The target is ferrous iron transport protein A from Bacillota.

Target sequence: MELTALPIGESAIITGLKAKGSTRRRLLDLGMIPTTTVEAVRKSPAGDPVAYEVRGTIIALRSEESRLISVRQ

Starting antibody Fv, numbered sequentially along each chain: VH: EVQLVQSGAEVKKPGESLKISCKGSGYTFTDEFVAWVRQMPGKGLEWMGMILPLLGVTRYSPSFQGQVTISADKSITTAYLQWSSLKASDTAMYYCAREDGEDGPWLDYWGQGTLVTVSS VL: DIVMTQTPLSSPVTLGQPASISCRSSQSLQDDEGNNYLSWLQQRPGQPPRLLIYKGSNRFSGVPDRFSGSGAGTDFTLKISRVEAEDVGVYYCMQTFQIPQTFGGGTKVEIK

Modelled complex:
Amino acid sequence: MELTALPIGESAIITGLKAKGSTRRRLLDLGMIPTTTVEAVRKSPAGDPVAYEVRGTIIALRSEESRLISVRQ
Amino acid sequence: EVQLVQSGAEVKKPGESLKISCKGSGYTFTDEFVAWVRQMPGKGLEWMGMILPLLGVTRYSPSFQGQVTISADKSITTAYLQWSSLKASDTAMYYCAREDGEDGPWLDYWGQGTLVTVSS
Amino acid sequence: DIVMTQTPLSSPVTLGQPASISCRSSQSLQDDEGNNYLSWLQQRPGQPPRLLIYKGSNRFSGVPDRFSGSGAGTDFTLKISRVEAEDVGVYYCMQTFQIPQTFGGGTKVEIK
Repeated sequence: MELTALPIGESAIITGLKAKGSTRRRLLDLGMIPTTTVEAVRKSPAGDPVAYEVRGTIIALRSEESRLISVRQ
Repeated sequence: EVQLVQSGAEVKKPGESLKISCKGSGYTFTDEFVAWVRQMPGKGLEWMGMILPLLGVTRYSPSFQGQVTISADKSITTAYLQWSSLKASDTAMYYCAREDGEDGPWLDYWGQGTLVTVSS
Repeated sequence: DIVMTQTPLSSPVTLGQPASISCRSSQSLQDDEGNNYLSWLQQRPGQPPRLLIYKGSNRFSGVPDRFSGSGAGTDFTLKISRVEAEDVGVYYCMQTFQIPQTFGGGTKVEIK
């Protein structure tokens, strides 16, 4: 599934990135690395972006970014 | 053109150390995993583990955890597979391969292989 | 670990005839979106493996259209519609659904 679909409070394993070039580099730099566990922590008041925990760090992703991240529960 | 070029064949004795290399070119080396695969003489393929050079993140098969070290040097676009003390059972062909070419994990481009022979 | 079982072990084929190779996994390789994390590799004699098929049925760049992959979940098939001399070698299935990634035992295709 896409990371965007991960419910708040749930965790998943990142399986891949639907991105190339600078977008791919950016997601990797944020810690969105295949084989890594990610948790959806909370939505912003507007519903987007969403805060995710990955590799011990909290990052915010908008849906246009999180839809590029494939996960499996 | 994506290429993975491996170091040359090695003949070693039991107990010796060894570090073999895999140099990537034609793509952004740091942003793709490099996997190592063993093929024992006359046998099939075994996935040993992989590294993401950007952050030095490694993943090992349980069968190889603690048996080898996988590393990379981003500055020369090179991944390594290393033994601290070789055994005769380490005699095999070793391949590197790039993983995650577009949309999920698969081994899309392969090196030519490095033959390691360990004998008394 | 996911166990991958290939059949047959050896497939002698007359030039120009079809070949079919089966791969079964000990658990489903299909995610909740229906993607199948199964690849097929070819290893010609004395050469490194090369990717033929990914995600169960997608042909990799530069692979001839006589190669096709099918199946889902736990059962997968590689077909060669008309075997050519250059198709001699060992074919492996590989799952990338989970770590450790694992291979089938291989199927040797040879000309009889």

None of these antibodies has been made or assayed, so every structure and binding effect is a prediction.

Round 1 changes heavy-chain E to D at position 102, which is expected to leave affinity about the same. The shorter acid keeps the salt bridge to target K20 but no longer rests against it, and heavy-chain D31 loses a backbone hydrogen bond to target R24. Either acid appears adequate here. The starting design remains the template, the best design so far, on which each new change is made.

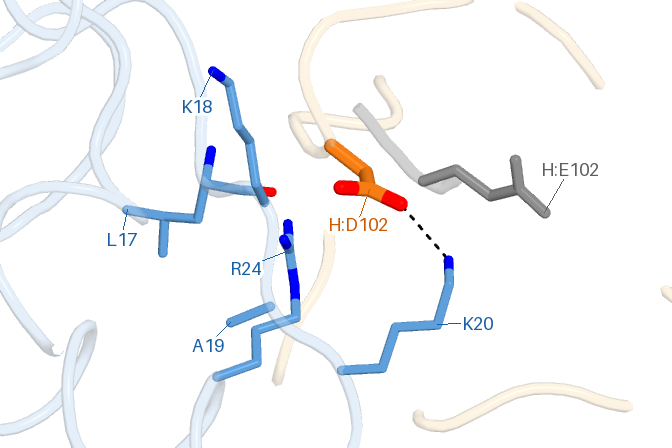
Heavy-chain E to D at position 102 near target K20 and R24, with the old side chain gray, the new one orange and target residues blue. In every panel, a dashed line is a polar contact in that particular model; the discussion ignores those that don't recur across predictions.

Round 2 combines two heavy-chain changes, T to I at position 30 and D to E at position 31. Together they are expected to enhance affinity greatly. I30 lies against target R25, replacing the threonine's hydrogen bond. E31 keeps the contacts with target R25 and L28 and exchanges a backbone hydrogen bond to target R24 for a salt bridge. Glutamate's extra carbon plausibly lets it reach both arginines, though the two contributions cannot be separated. Both changes enter the template.

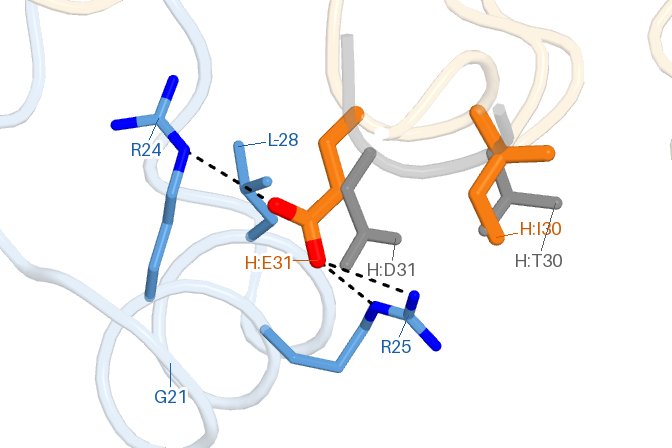
Heavy-chain T to I at position 30 and D to E at position 31, beside target R24, R25 and L28.

Round 3 takes heavy-chain E to S at position 31, and the expected result is reduced affinity. Serine offers only a backbone hydrogen bond to target R24, giving up both salt bridges and the packing against target R25 and L28. This supports the idea that a long acid suits this basic helix. The template keeps E31.

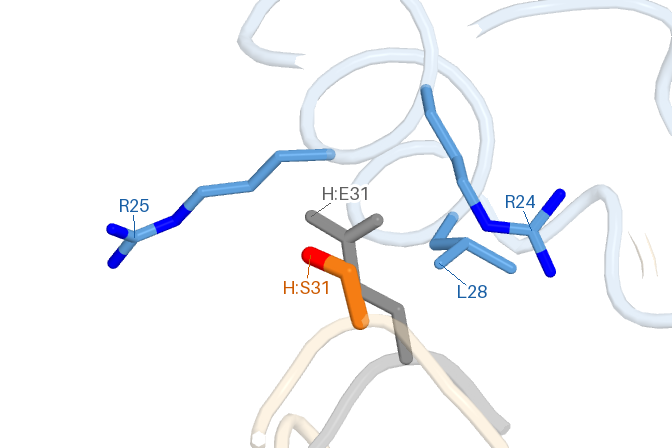
Heavy-chain E to S at position 31, with target R24, R25 and L28.

In round 4, light-chain D to T at position 32 is expected to enhance affinity. The aspartate only grazes target Q73, whereas threonine settles against it and the two backbones form a hydrogen bond. Heavy-chain G101 also gains a backbone hydrogen bond to target R24. Threonine's branched side chain may help hold its loop in a suitable shape. T32 is carried forward.

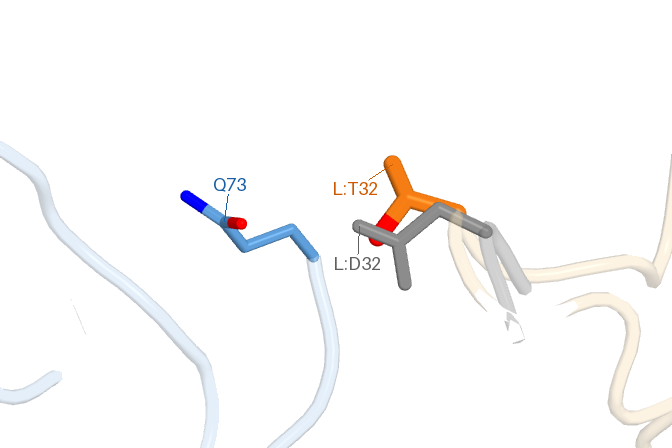
Light-chain D to T at position 32, next to target Q73.

Round 5 tries heavy-chain L to V at position 52, which is expected to reduce affinity sharply. Leucine sits against target I33, while the shorter valine hardly reaches it. Farther away, heavy-chain E31 loses its salt bridge to target R24 and its packing against target R25 and L28. This suggests that L52 helps seat the wider interface, and it stays.

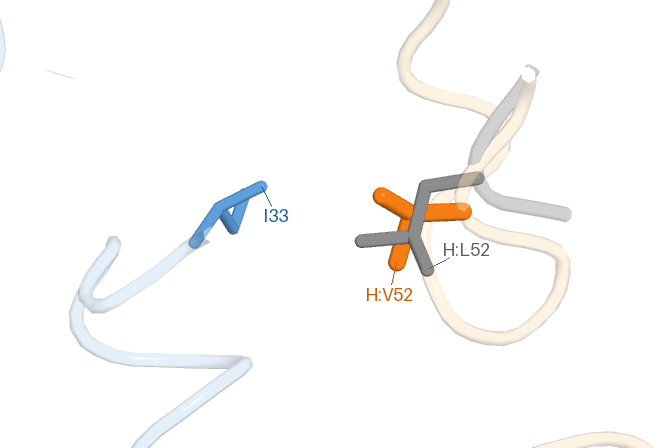
Heavy-chain L to V at position 52, beside target I33.

Heavy-chain F to T at position 33, in round 6, is expected to reduce affinity. The phenylalanine ring lies against target P34, but threonine makes no lasting contact with the target. Aromatic rings pair well with proline, and a small polar side chain probably cannot cover the same surface. The template is unchanged.

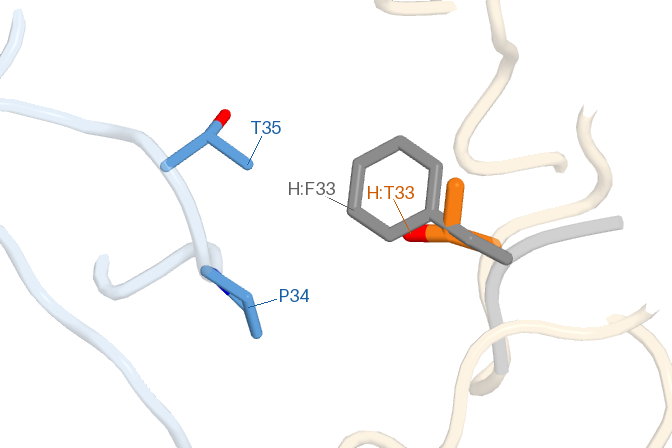
Heavy-chain F to T at position 33, with target P34 and T35.

Round 7 changes heavy-chain R to N at position 59, with an expected reduction in affinity. Arginine forms a hydrogen bond with target T35, which asparagine only brushes. The change removes both length and positive charge, and either could matter. R59 is retained.

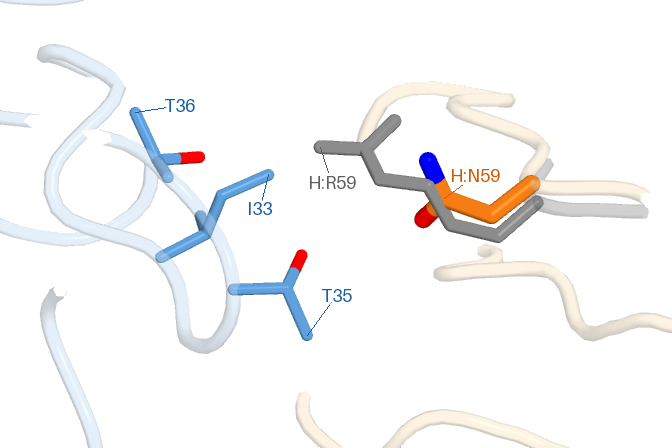
Heavy-chain R to N at position 59, near target I33, T35 and T36.

For round 8, the change is heavy-chain L to I at position 52. It is expected to reduce affinity greatly. Both isomers pack against target I33, so the local contact does not explain the result. However, heavy-chain E31 loses its salt bridges to target R24 and R25. Isoleucine and valine both branch next to the backbone, a shape that may shift how the heavy chain meets the target. Leucine stays in the template.

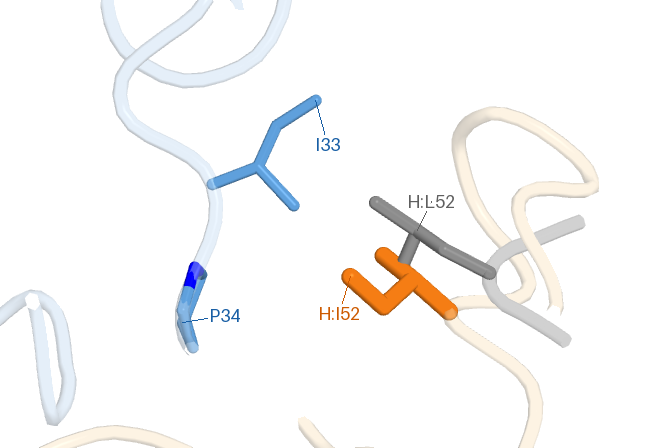
Heavy-chain L to I at position 52, with target I33 and P34.

Round 9 pairs heavy-chain L to K at position 54 with heavy-chain G to L at position 101, and a large reduction in affinity is expected. L54 covers target R25 and L28; lysine loses the L28 contact and brings a positive charge close to R25. Heavy-chain I30 and E31 also let go of that arginine. L101 keeps the backbone hydrogen bond to target L17 and adds packing against target L17, R24 and P34, but loses glycine's hydrogen bond to R24. Charge repulsion and crowding are both plausible causes, and neither change is kept.

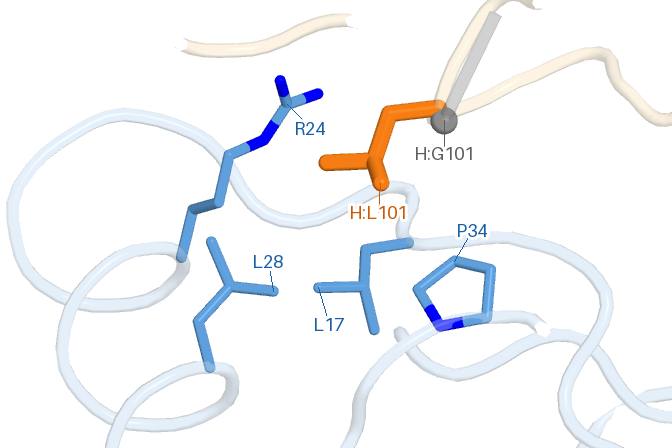
Heavy-chain G to L at position 101, among target L17, R24, L28 and P34.

In round 10, heavy-chain R to S at position 59 is expected to reduce affinity substantially. The hydrogen bond to target T35 disappears, and serine finds no stable contact in its place. It fares worse than asparagine, perhaps because it is shorter still. The template keeps arginine.

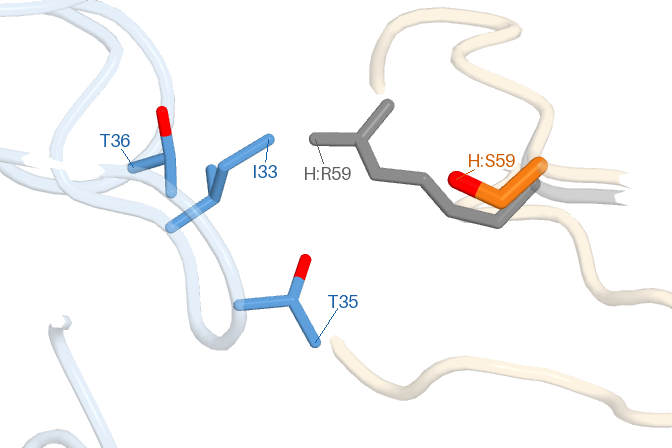
Heavy-chain R to S at position 59, near target I33, T35 and T36.

Round 11 tries heavy-chain R to K at position 59, and predicted affinity is essentially unchanged. Like asparagine, lysine loses the hydrogen bond and makes only marginal contact with target T35. That bond alone therefore cannot explain the series. A long, positively charged side chain seems to be what counts, although the contacts do not show why. The template still carries R59.

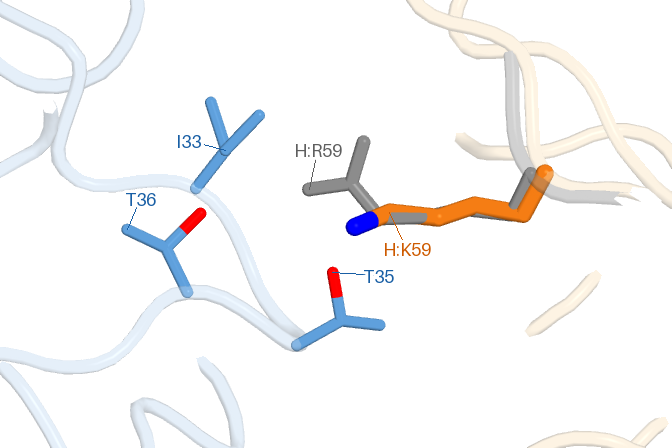
Heavy-chain R to K at position 59, near target I33, T35 and T36.

Round 12 makes two heavy-chain changes, I to L at position 30 and G to A at position 101. The pair is expected to reduce affinity greatly. L30 largely loses the isoleucine's contact with target R25. A101 keeps the backbone hydrogen bond to target L17 but, like L101, lacks the one to target R24. That bond may depend on glycine's flexible backbone, though neither replacement is examined alone. Both changes are dropped.

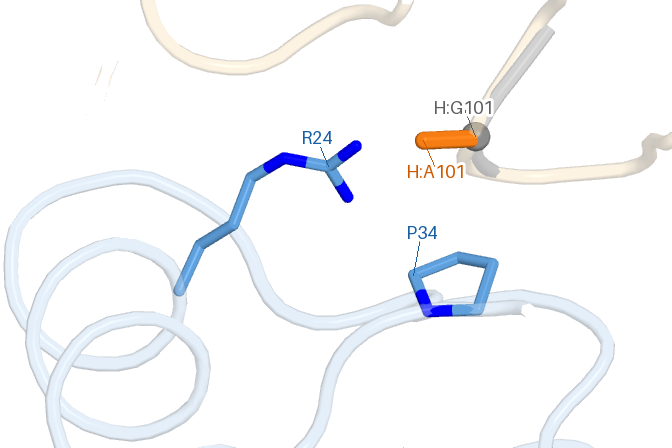
Heavy-chain G to A at position 101, with target R24 and P34.

Round 13 joins heavy-chain E to D at position 102 with light-chain T to S at position 32, and affinity is expected to fall steeply. The acid's salt bridge moves from target K20 to target R24, while serine loses both the packing and the backbone hydrogen bond with target Q73. The neutral result of round 1 casts suspicion on serine, but D102 keeps its original partner in that earlier setting, so either change could contribute here. The template stands.

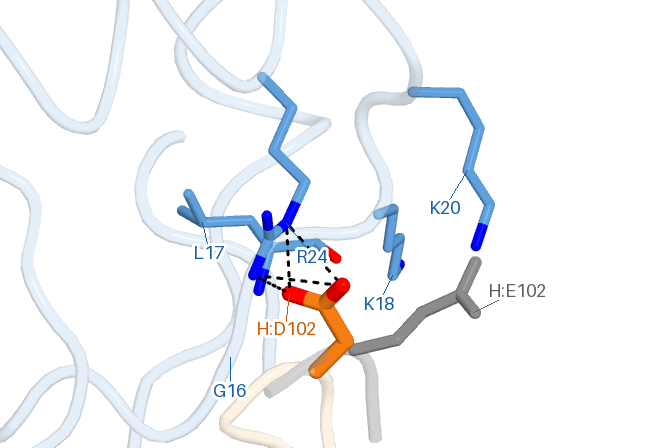
Heavy-chain E to D at position 102, with target L17, K20 and R24.

In round 14, heavy-chain E to R at position 31 accompanies light-chain F to S at position 97. This is expected to reduce affinity severely. In the template, E31 pairs with target R24 and R25, and F97 meets target R72 through packing and a backbone hydrogen bond. The variant cannot be placed reliably on the target, so its contacts are unknown. Repulsion among arginines and loss of the aromatic surface are reasonable guesses. Neither change is adopted.

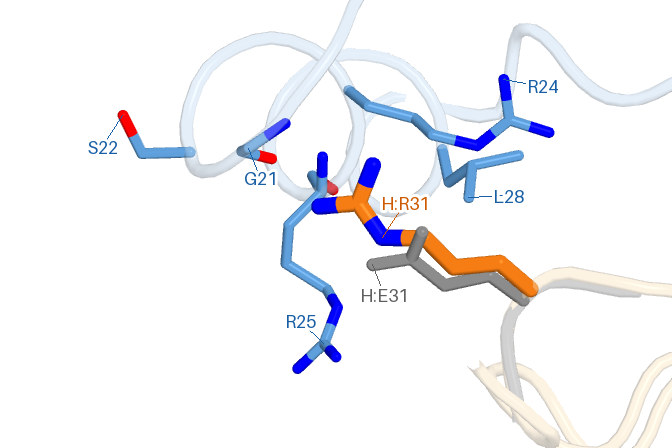
Heavy-chain E to R at position 31, with the variant overlaid on the template's pose near target R24, R25 and L28.

Round 15 changes heavy-chain E to M at position 99, which is expected to enhance affinity. Glutamate has no consistent target contact, and methionine only skims target P34 and T35. The clearer difference is at heavy-chain D103, which gains a hydrogen bond to target T15 and packs against target T15 and S70, while light-chain Y37 loses its contact with that threonine. The benefit may be indirect, with an uncharged side chain letting the loop settle differently. M99 joins the template.

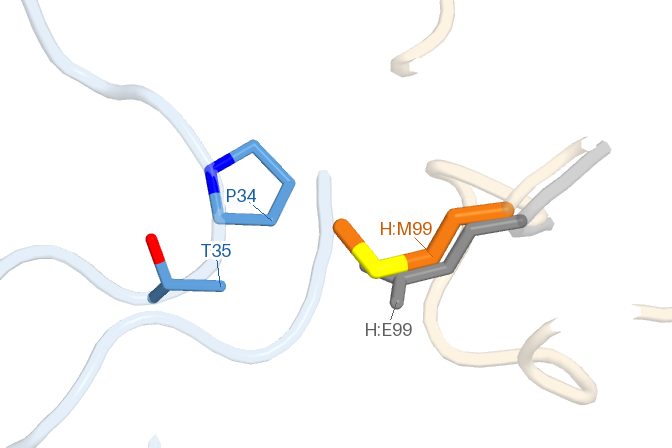
Heavy-chain E to M at position 99, beside target P34 and T35.

Light-chain E to V at position 33, in round 16, is expected to make little difference to affinity. Glutamate touches target M1 and forms a hydrogen bond with its backbone, and valine does neither. These contacts at the target's terminus apparently contribute little. The template retains E33.

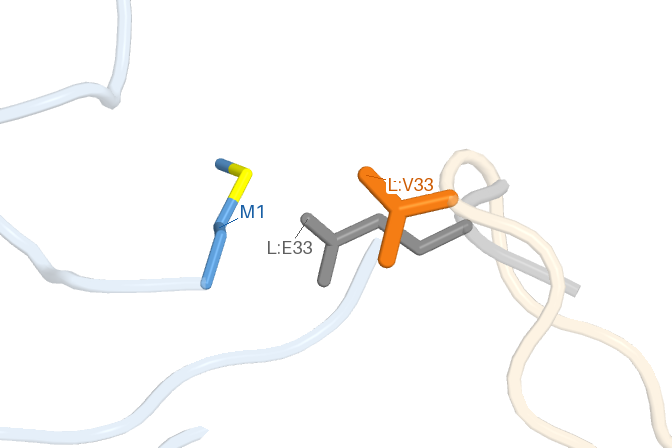
Light-chain E to V at position 33, next to target M1.

Round 17 combines heavy-chain L to I at position 52 with heavy-chain D to N at position 103. Greatly reduced affinity is expected. I52 still meets target I33, but heavy-chain E31 again loses its salt bridge to target R24. N103 keeps only a faint contact with target T15 and none with target S70. Since I52 alone is very costly in round 8, the asparagine's share is uncertain. Both are set aside.

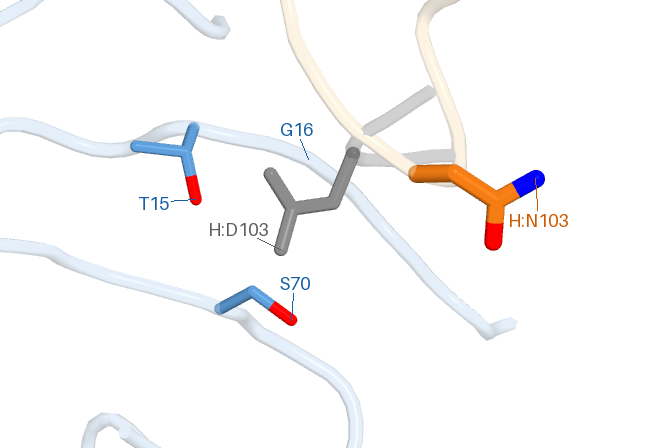
Heavy-chain D to N at position 103, with target T15, G16 and S70.

Round 18 takes light-chain D to L at position 31, a change expected to reduce affinity strongly. Both side chains lie against target R72, but leucine cannot complement its charge. Elsewhere, heavy-chain G101 loses its hydrogen bond to target R24 and heavy-chain D103 loses its hold on target T15, and a few new contacts do not appear to compensate. The aspartate may help orient the whole antibody, and the template keeps it.

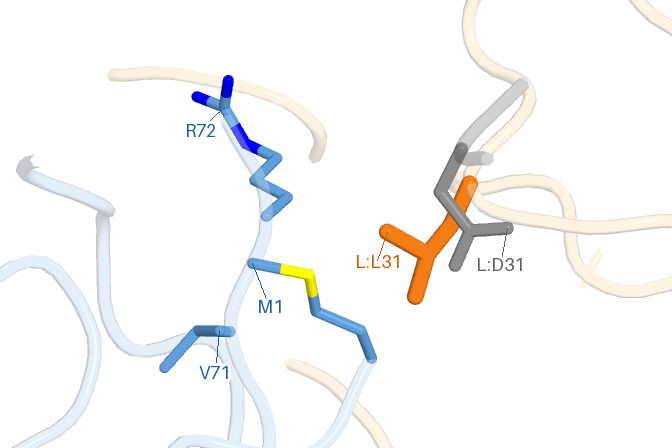
Light-chain D to L at position 31, with the template overlaid on the variant's pose near target M1, V71 and R72.

The best design overall is the template from round 15, which carries heavy-chain I30, E31 and M99 and light-chain T32. Together these changes are expected to enhance affinity greatly over the start, and the interface is modelled with confidence.

Final sequence: VH: EVQLVQSGAEVKKPGESLKISCKGSGYTFIEEFVAWVRQMPGKGLEWMGMILPLLGVTRYSPSFQGQVTISADKSITTAYLQWSSLKASDTAMYYCARMDGEDGPWLDYWGQGTLVTVSS VL: DIVMTQTPLSSPVTLGQPASISCRSSQSLQDTEGNNYLSWLQQRPGQPPRLLIYKGSNRFSGVPDRFSGSGAGTDFTLKISRVEAEDVGVYYCMQTFQIPQTFGGGTKVEIK

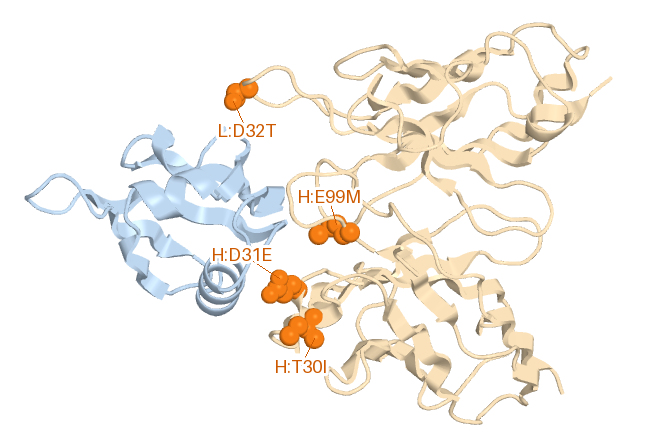
The whole final complex, with the target pale blue, the antibody pale orange and side chains that differ from the start as orange spheres.

Against this target, the predictions favor acids flanked by hydrophobic side chains opposite the helix bearing R24, R25 and L28. Heavy-chain E31 reaches both arginines, supported by heavy-chain E32, while heavy-chain I30 and L54 supply packing. Along target I33, P34 and T35, they favor leucine at heavy-chain position 52, an aromatic ring at heavy-chain position 33 and a long basic residue at heavy-chain position 59.

In the third heavy-chain binding loop, methionine is preferred to glutamate at position 99. Heavy-chain G101, E102 and D103 engage target L17, K20 and T15 respectively, though their individual importance is less certain. Near target R72 and Q73, the predictions favor light-chain D31 and T32, with light-chain F97 also in contact, while light-chain position 33 appears more tolerant.

The changes to avoid are valine or isoleucine at heavy-chain position 52, short polar residues at heavy-chain positions 31, 33 and 59, and leucine in place of the acid at light-chain position 31. Positive charge facing the target's arginine pair and larger residues at heavy-chain position 101 also look unfavorable, although that evidence comes only from paired changes.